User: What surface of this ester cyclase from Pseudomonadota does the minibinder cover?

Target: MNKPNVIPYGHPGFLAAYGAVWSSGDGALLASYFSVDARYVESSYNHSYDGREQIARFSRFMHAFSRDVKIEYVSHCGDTKLFALEWVWSGIATGPIRIDGVIYPASNTRYEIPGVAVCRANEDGEITYHRDYYDLLTLMRQLGIAPSQVE

Starting binder: SDEEEYEKEVKEAFEVYFKSALENLKNRAKDGASKKELKKLYENKSSQFEIYFEDVPEDLMEEGKEMLEERLLGFVLKQ

Predicted starting complex, target first:
Amino acid sequence: MNKPNVIPYGHPGFLAAYGAVWSSGDGALLASYFSVDARYVESSYNHSYDGREQIARFSRFMHAFSRDVKIEYVSHCGDTKLFALEWVWSGIATGPIRIDGVIYPASNTRYEIPGVAVCRANEDGEITYHRDYYDLLTLMRQLGIAPSQVE
Amino acid sequence: SDEEEYEKEVKEAFEVYFKSALENLKNRAKDGASKKELKKLYENKSSQFEIYFEDVPEDLMEEGKEMLEERLLGFVLKQ
Repeated sequence: MNKPNVIPYGHPGFLAAYGAVWSSGDGALLASYFSVDARYVESSYNHSYDGREQIARFSRFMHAFSRDVKIEYVSHCGDTKLFALEWVWSGIATGPIRIDGVIYPASNTRYEIPGVAVCRANEDGEITYHRDYYDLLTLMRQLGIAPSQVE
Repeated sequence: SDEEEYEKEVKEAFEVYFKSALENLKNRAKDGASKKELKKLYENKSSQFEIYFEDVPEDLMEEGKEMLEERLLGFVLKQ
């Protein structure tokens, strides 16, 4: 089986390639960016996805929630072992979403969410850790969802 | 009982999920999506369902997977 063409961080074209693979919904190509035992963490839902199969599954989840999914990495800093990426995530929320244990039906609205990823990579350029940070309240407001009340 | 209430809440969440997911597939079909595109969306929804309900007991997860096949895949295959 031929390996997909992967551009690691620190090389020209990484930001465009990595954003394009997330945007594509190609879970197999996305998974090839990661080490076998990599951890992906989505901070707003407090979920981690361990290993290539779970990370590919998360990519498929994004495309069940939305159409026209776009992840655009717009800036970066760091080195080949520890780096940060600013991103913009957008789409049209045509499917249901679960937030804090509650399933909400599709809002059918466009959303656009800025955020940051903190990443680590091994000596072979494979990502071993990717953690997203963004404001869930901003997403909820764009989807027309009132935040849960907490005592 | 607490177990009966928990099962009821899970099944209610399933119904909300599947109603919206099926409506999404129906809307895409009405907008001219091919059977191949609908099948891809179904596969994405299967993954989404497994993530959303990963913590439910195995027998409820099996029930949910039957609903994925019956309601969502069943619709796609008829297109």

Expert: Binder helix 1 lies along the target's Thr94 to Ala106 stretch, notably Pro96 and Ile103. Helix 2 reaches that stretch too, and covers a target helix bearing Arg57, Arg60, Phe61 and Ala64. The patch is largely nonpolar, with arginines around it. All structures and effects here are computed rather than measured, by comparing how well modelled interfaces score.

User: Taking the starting binder as the reference, what does D31E do?

Expert: It is predicted to boost binding greatly. Binder Asp31, in helix 1, has no lasting contact, whereas Glu31 forms a salt bridge with target Arg67. The extra methylene probably brings the charge within reach. This mutant becomes the reference.

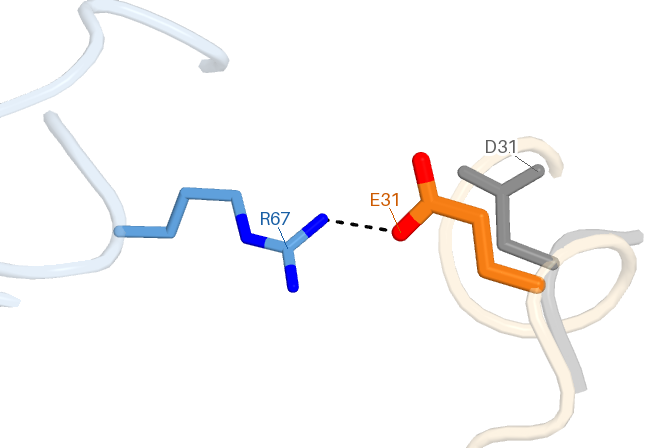
D31E beside target Arg67, with the old side chain gray, the new one orange and target residues blue. Here and below, any dashes link polar atoms that lie close in one sampled model; a bond that most other predictions lack is treated as absent in the text.

User: What about Y17V+S20W in helix 1?

Expert: Computed binding goes down sharply. Binder Tyr17 rests against target Pro96 and Ile103, which valine only grazes. Trp20 gives up serine's hydrogen bond to the target's Ala106 backbone for one to Thr94, and the binder shifts. Lost packing or added bulk could be responsible, so the reference stays.

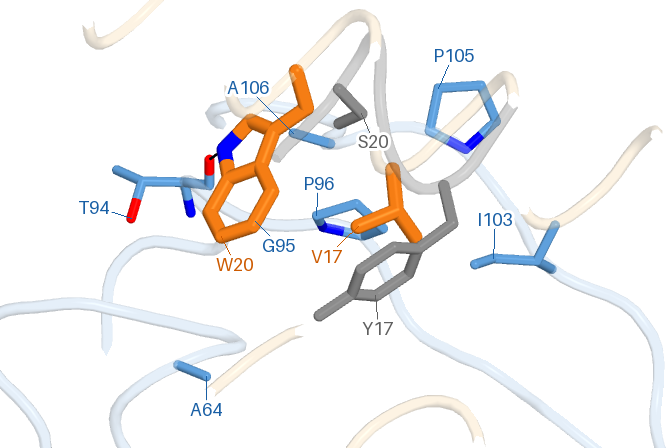
Y17V+S20W with target Thr94, Pro96, Ile103 and Ala106.

User: And A13E?

Expert: This is a much poorer predicted binder. Binder Ala13 just brushes target Ile103. Glu13 gains a salt bridge with target Arg98, but binder Ser20 loses its hold on target Pro105 and Ala106. The new pairing may pull helix 1 out of place.

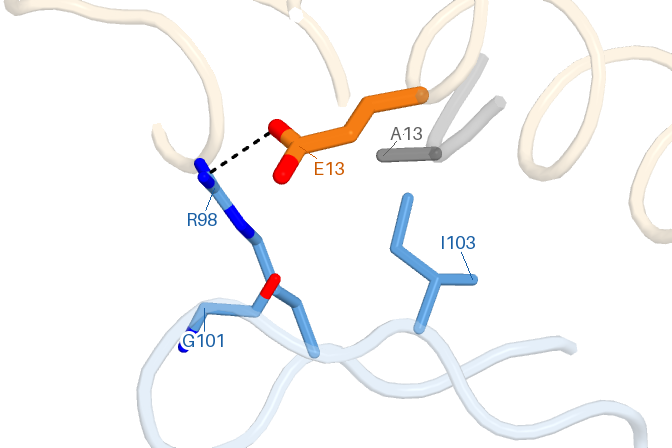
A13E near target Arg98 and Ile103.

User: How does Y17K fare?

Expert: Predicted affinity decreases steeply, and the binder cannot be placed reliably. Lysine puts a charge where the binder's ring covered target Pro96 and Ile103, which likely suits those nonpolar residues badly.

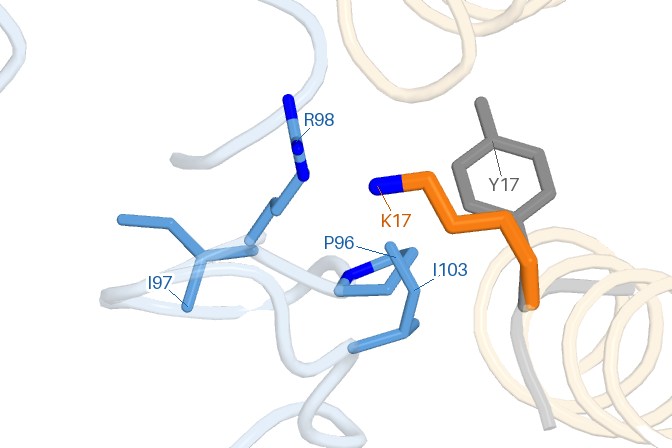
Y17K laid onto the earlier design's pose, with target Pro96 and Ile103.

User: What happens with K45Y+S47A in helix 2?

Expert: The pair is predicted to be beneficial. Binder Lys45 hydrogen-bonds to the target's Ala64 backbone, while Tyr45 lies against Ala64 and Pro96. Binder Ser47 hardly meets target Arg57 and Arg60 in the reference, but Ala47 settles against Arg60. Better nonpolar packing plausibly helps, though neither mutation can be credited alone. Both enter the reference.

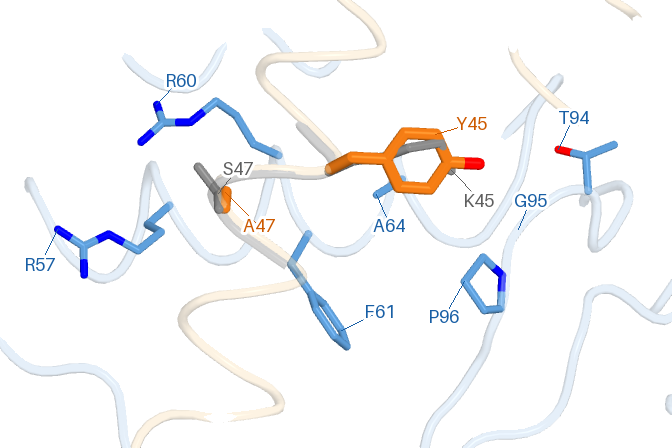
K45Y+S47A with target Arg57, Arg60, Ala64 and Pro96.

User: And F53E, further along that helix?

Expert: It is predicted to diminish binding severely. Binder Phe53 leans on target Ile103, whereas glutamate finds no stable partner. Binder Glu54 and Asp55 pick up polar contacts with target His47 and Arg98, respectively, but these apparently cannot replace the ring.

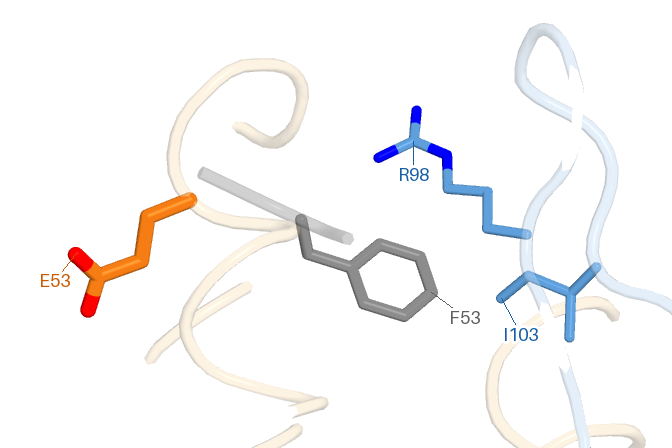
F53E beside target Arg98 and Ile103.

User: What does K40Q+N44R do?

Expert: Computed binding goes down. Binder Lys40's faint contact with target Gly25 disappears, and Arg44 touches the same target residues as Asn44: Arg60, His63 and Ala64. The contacts explain little, although a positive charge beside Arg60 may be unwelcome.

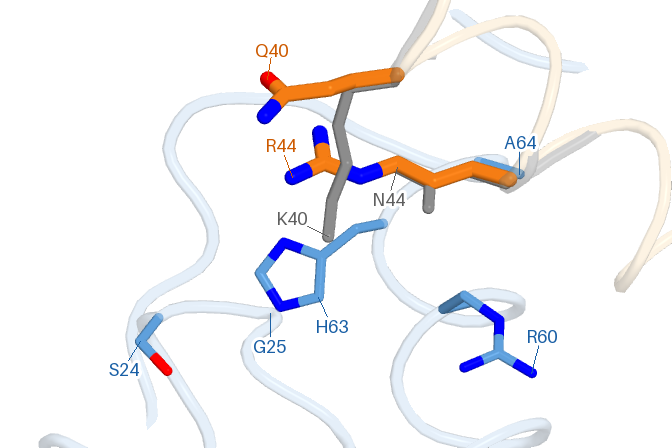
K40Q+N44R with target Gly25, Arg60, His63 and Ala64.

User: What about V16S+Y45E?

Expert: The pair is predicted to be strongly deleterious, leaving no trustworthy bound arrangement. In the reference, binder Val16 covers target Ile103, and Tyr45 covers target Ala64 and Pro96. Making both polar probably weakens the nonpolar grip of both helices.

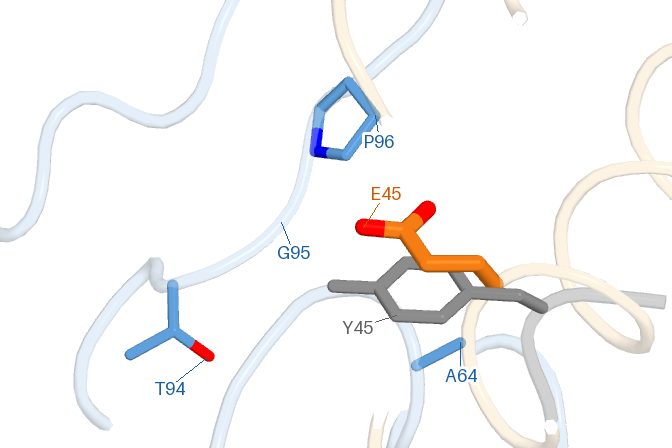
The Y45E mutation near target Ala64 and Pro96.

User: And A21V in helix 1?

Expert: It is predicted to be neutral. Valine presses against target Pro96, which binder Ala21 only skims, but binder Tyr45 loses its own contact with that proline. The changes may cancel, and the reference keeps alanine.

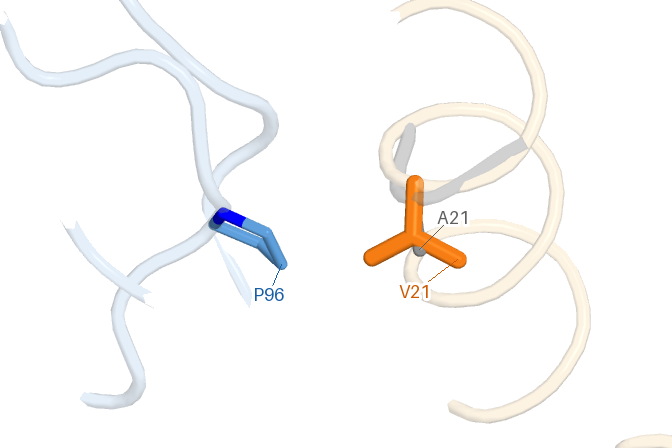
A21V beside target Pro96.

User: How about Y52R?

Expert: Predicted affinity decreases drastically, with no dependable placement of the binder. Binder Tyr52, in helix 2, nestles among target Phe61, Ile97 and Arg98 and hydrogen-bonds with Arg98. A long cation probably fits poorly between nonpolar residues and another arginine.

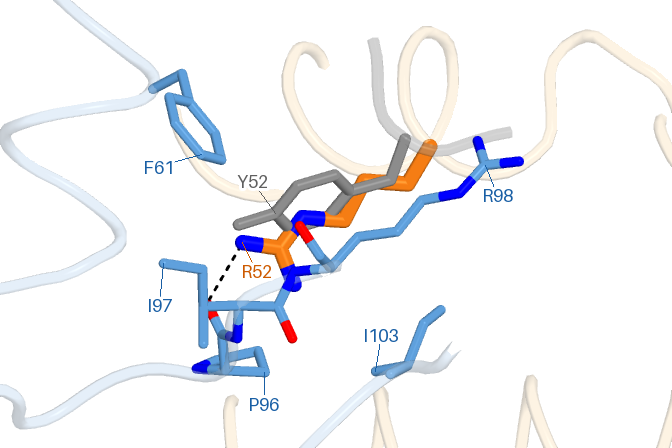
Y52R with target Phe61, Ile97 and Arg98.

User: What comes of V16R+L41F?

Expert: This mutant is a far poorer predicted binder. Binder Arg16 still touches target Ile103, as valine does, while Phe41 loses leucine's marginal contact with target His63. Charge against Ile103 might be costly, but the contacts do not account for so large a drop.

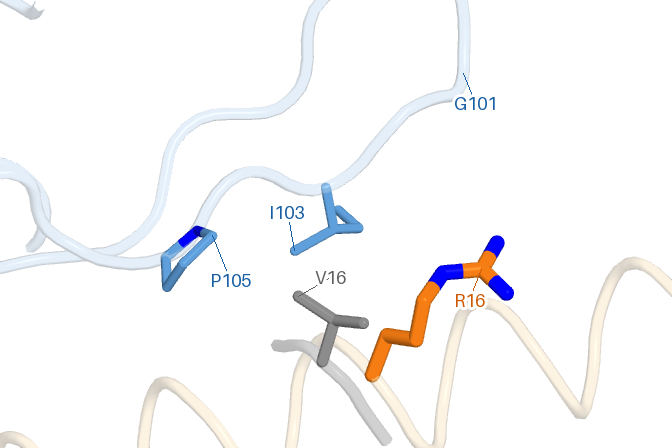
The V16R mutation near target Ile103 and Pro105.

User: And Y17F+Y52S?

Expert: Predicted affinity increases. Binder Phe17 retains tyrosine's contacts with target Pro96 and Ile103. Ser52 gives up the ring's packing but keeps a hydrogen bond from its backbone to target Arg98. Binder Ala13 and Val16 gain contacts with target Ile103 and Pro105, respectively, and Lys40 bonds to the target's Gly25 backbone, although binder Tyr45 leaves Pro96 and Phe53 leaves Ile103.

The smaller residues may let the binder settle differently, but their contributions cannot be separated. The trouble with Y52R thus seems to lie more in adding arginine than in removing tyrosine. Both mutations join the reference.

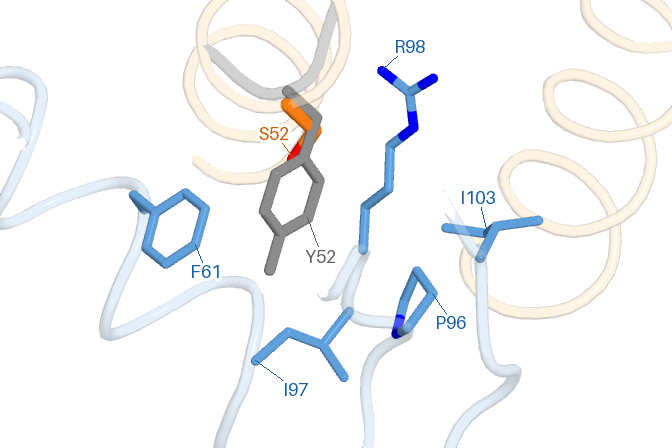
Y17F+Y52S, showing position 52 with target Phe61, Ile97 and Arg98.

User: What does I51V+D55S do?

Expert: It is predicted to diminish binding. Binder Ile51 spans target Tyr49, Arg57 and Phe61, and the shorter valine misses Tyr49. In the loop after helix 2, Ser55 loses aspartate's salt bridge with target Arg98. Either loss could explain the decline.

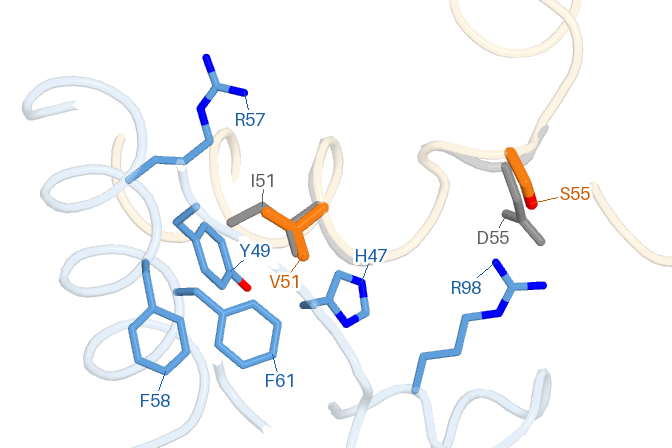
I51V+D55S with target Tyr49, Arg57, Phe61 and Arg98.

User: What about R28I+E54Y?

Expert: Computed binding is essentially unchanged. Replacing binder Arg28 in helix 1 removes a like charge near target Arg67, but also its packing there. In the binder's loop, Tyr54 rests against target His47 in place of glutamate's hydrogen bond. These look like even trades, and neither is kept.

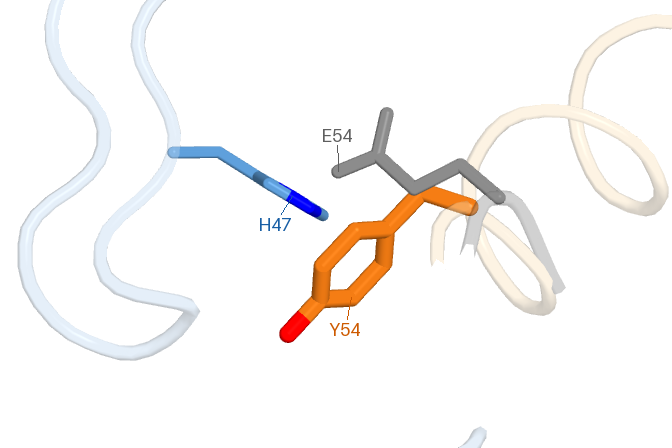
The E54Y mutation beside target His47.

User: And Q48M+E70K?

Expert: The predicted effect is neutral, so the reference stands. Binder Gln48 contacts target Phe61 and Ala64 and hydrogen-bonds to the Pro96 backbone. Methionine loses that bond but adds packing with target Phe65 and Pro96, perhaps compensating. Binder position 70, in helix 3, stays clear of the target either way.

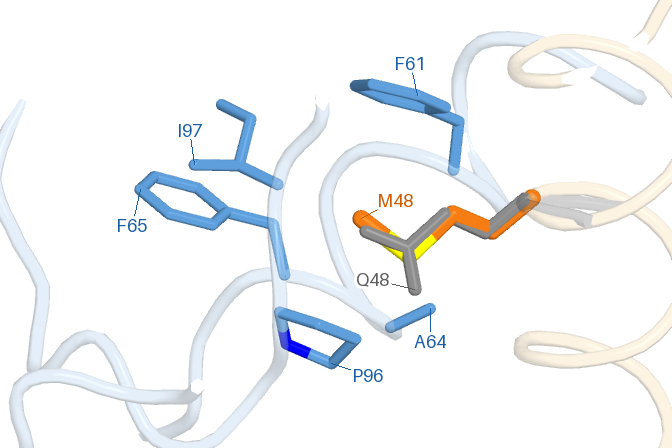
The Q48M mutation among target Phe61, Ala64, Phe65 and Pro96.

User: How does A13V fare?

Expert: Predicted affinity holds about level. Alanine and valine at binder position 13 both touch target Ile103, so the extra bulk seems tolerated, unlike glutamate, without adding anything. Alanine stays.

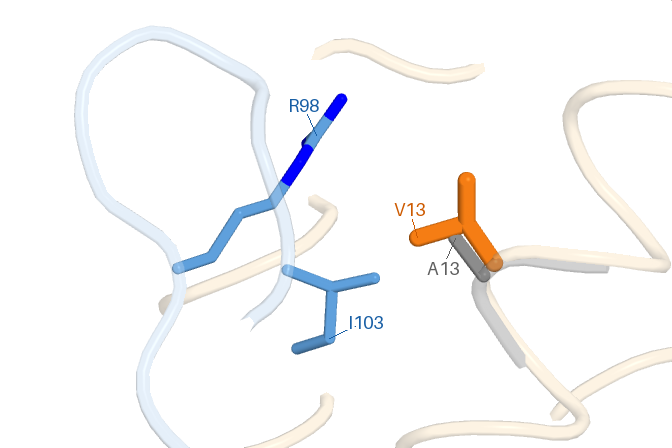
A13V near target Arg98 and Ile103.

User: Which design is best overall, and what does this target want?

Expert: The best carries Y17F+D31E+K45Y+S47A+Y52S. It is a far better predicted binder than the start, with a confidently modelled interface.

Final binder: SDEEEYEKEVKEAFEVFFKSALENLKNRAKEGASKKELKKLYENYSAQFEISFEDVPEDLMEEGKEMLEERLLGFVLKQ

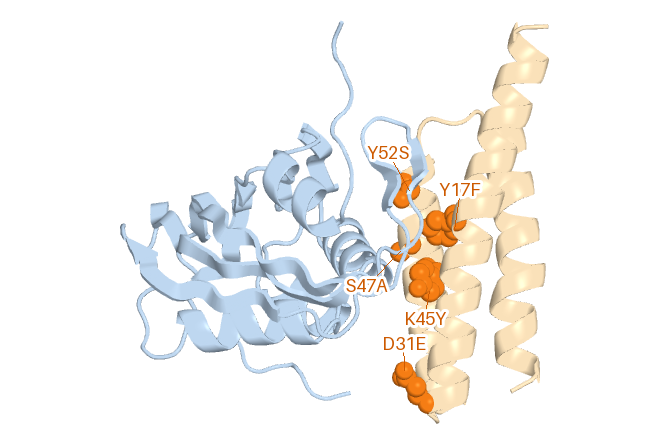
The whole final complex, with the target pale blue, the binder pale orange and side chains that differ from the start as orange spheres.

The predictions favor nonpolar cover for target Pro96, Ile103 and Pro105: a small residue at binder position 13, valine at 16 and an aromatic ring at 17, with Ser20 bonding to the target's Ala106 backbone. Along the target helix, they favor binder Tyr45 with Ala47, Ile51 against Tyr49 and Phe61, and glutamine or methionine at 48. Beside target Arg98, binder position 52 can be small, at least alongside Phe17, while 53 does better as phenylalanine than as glutamate.

Acidic residues suit the rim where they reach an arginine, most clearly binder Glu31 with target Arg67, and possibly Asp55 with Arg98. The predictions argue against charge at binder positions 13, 17, 52 and 53, even when it forms a salt bridge. Less certainly, because these come from paired mutations, they also disfavor polar residues at 16, glutamate at 45, bulk at 20 and arginine at 44.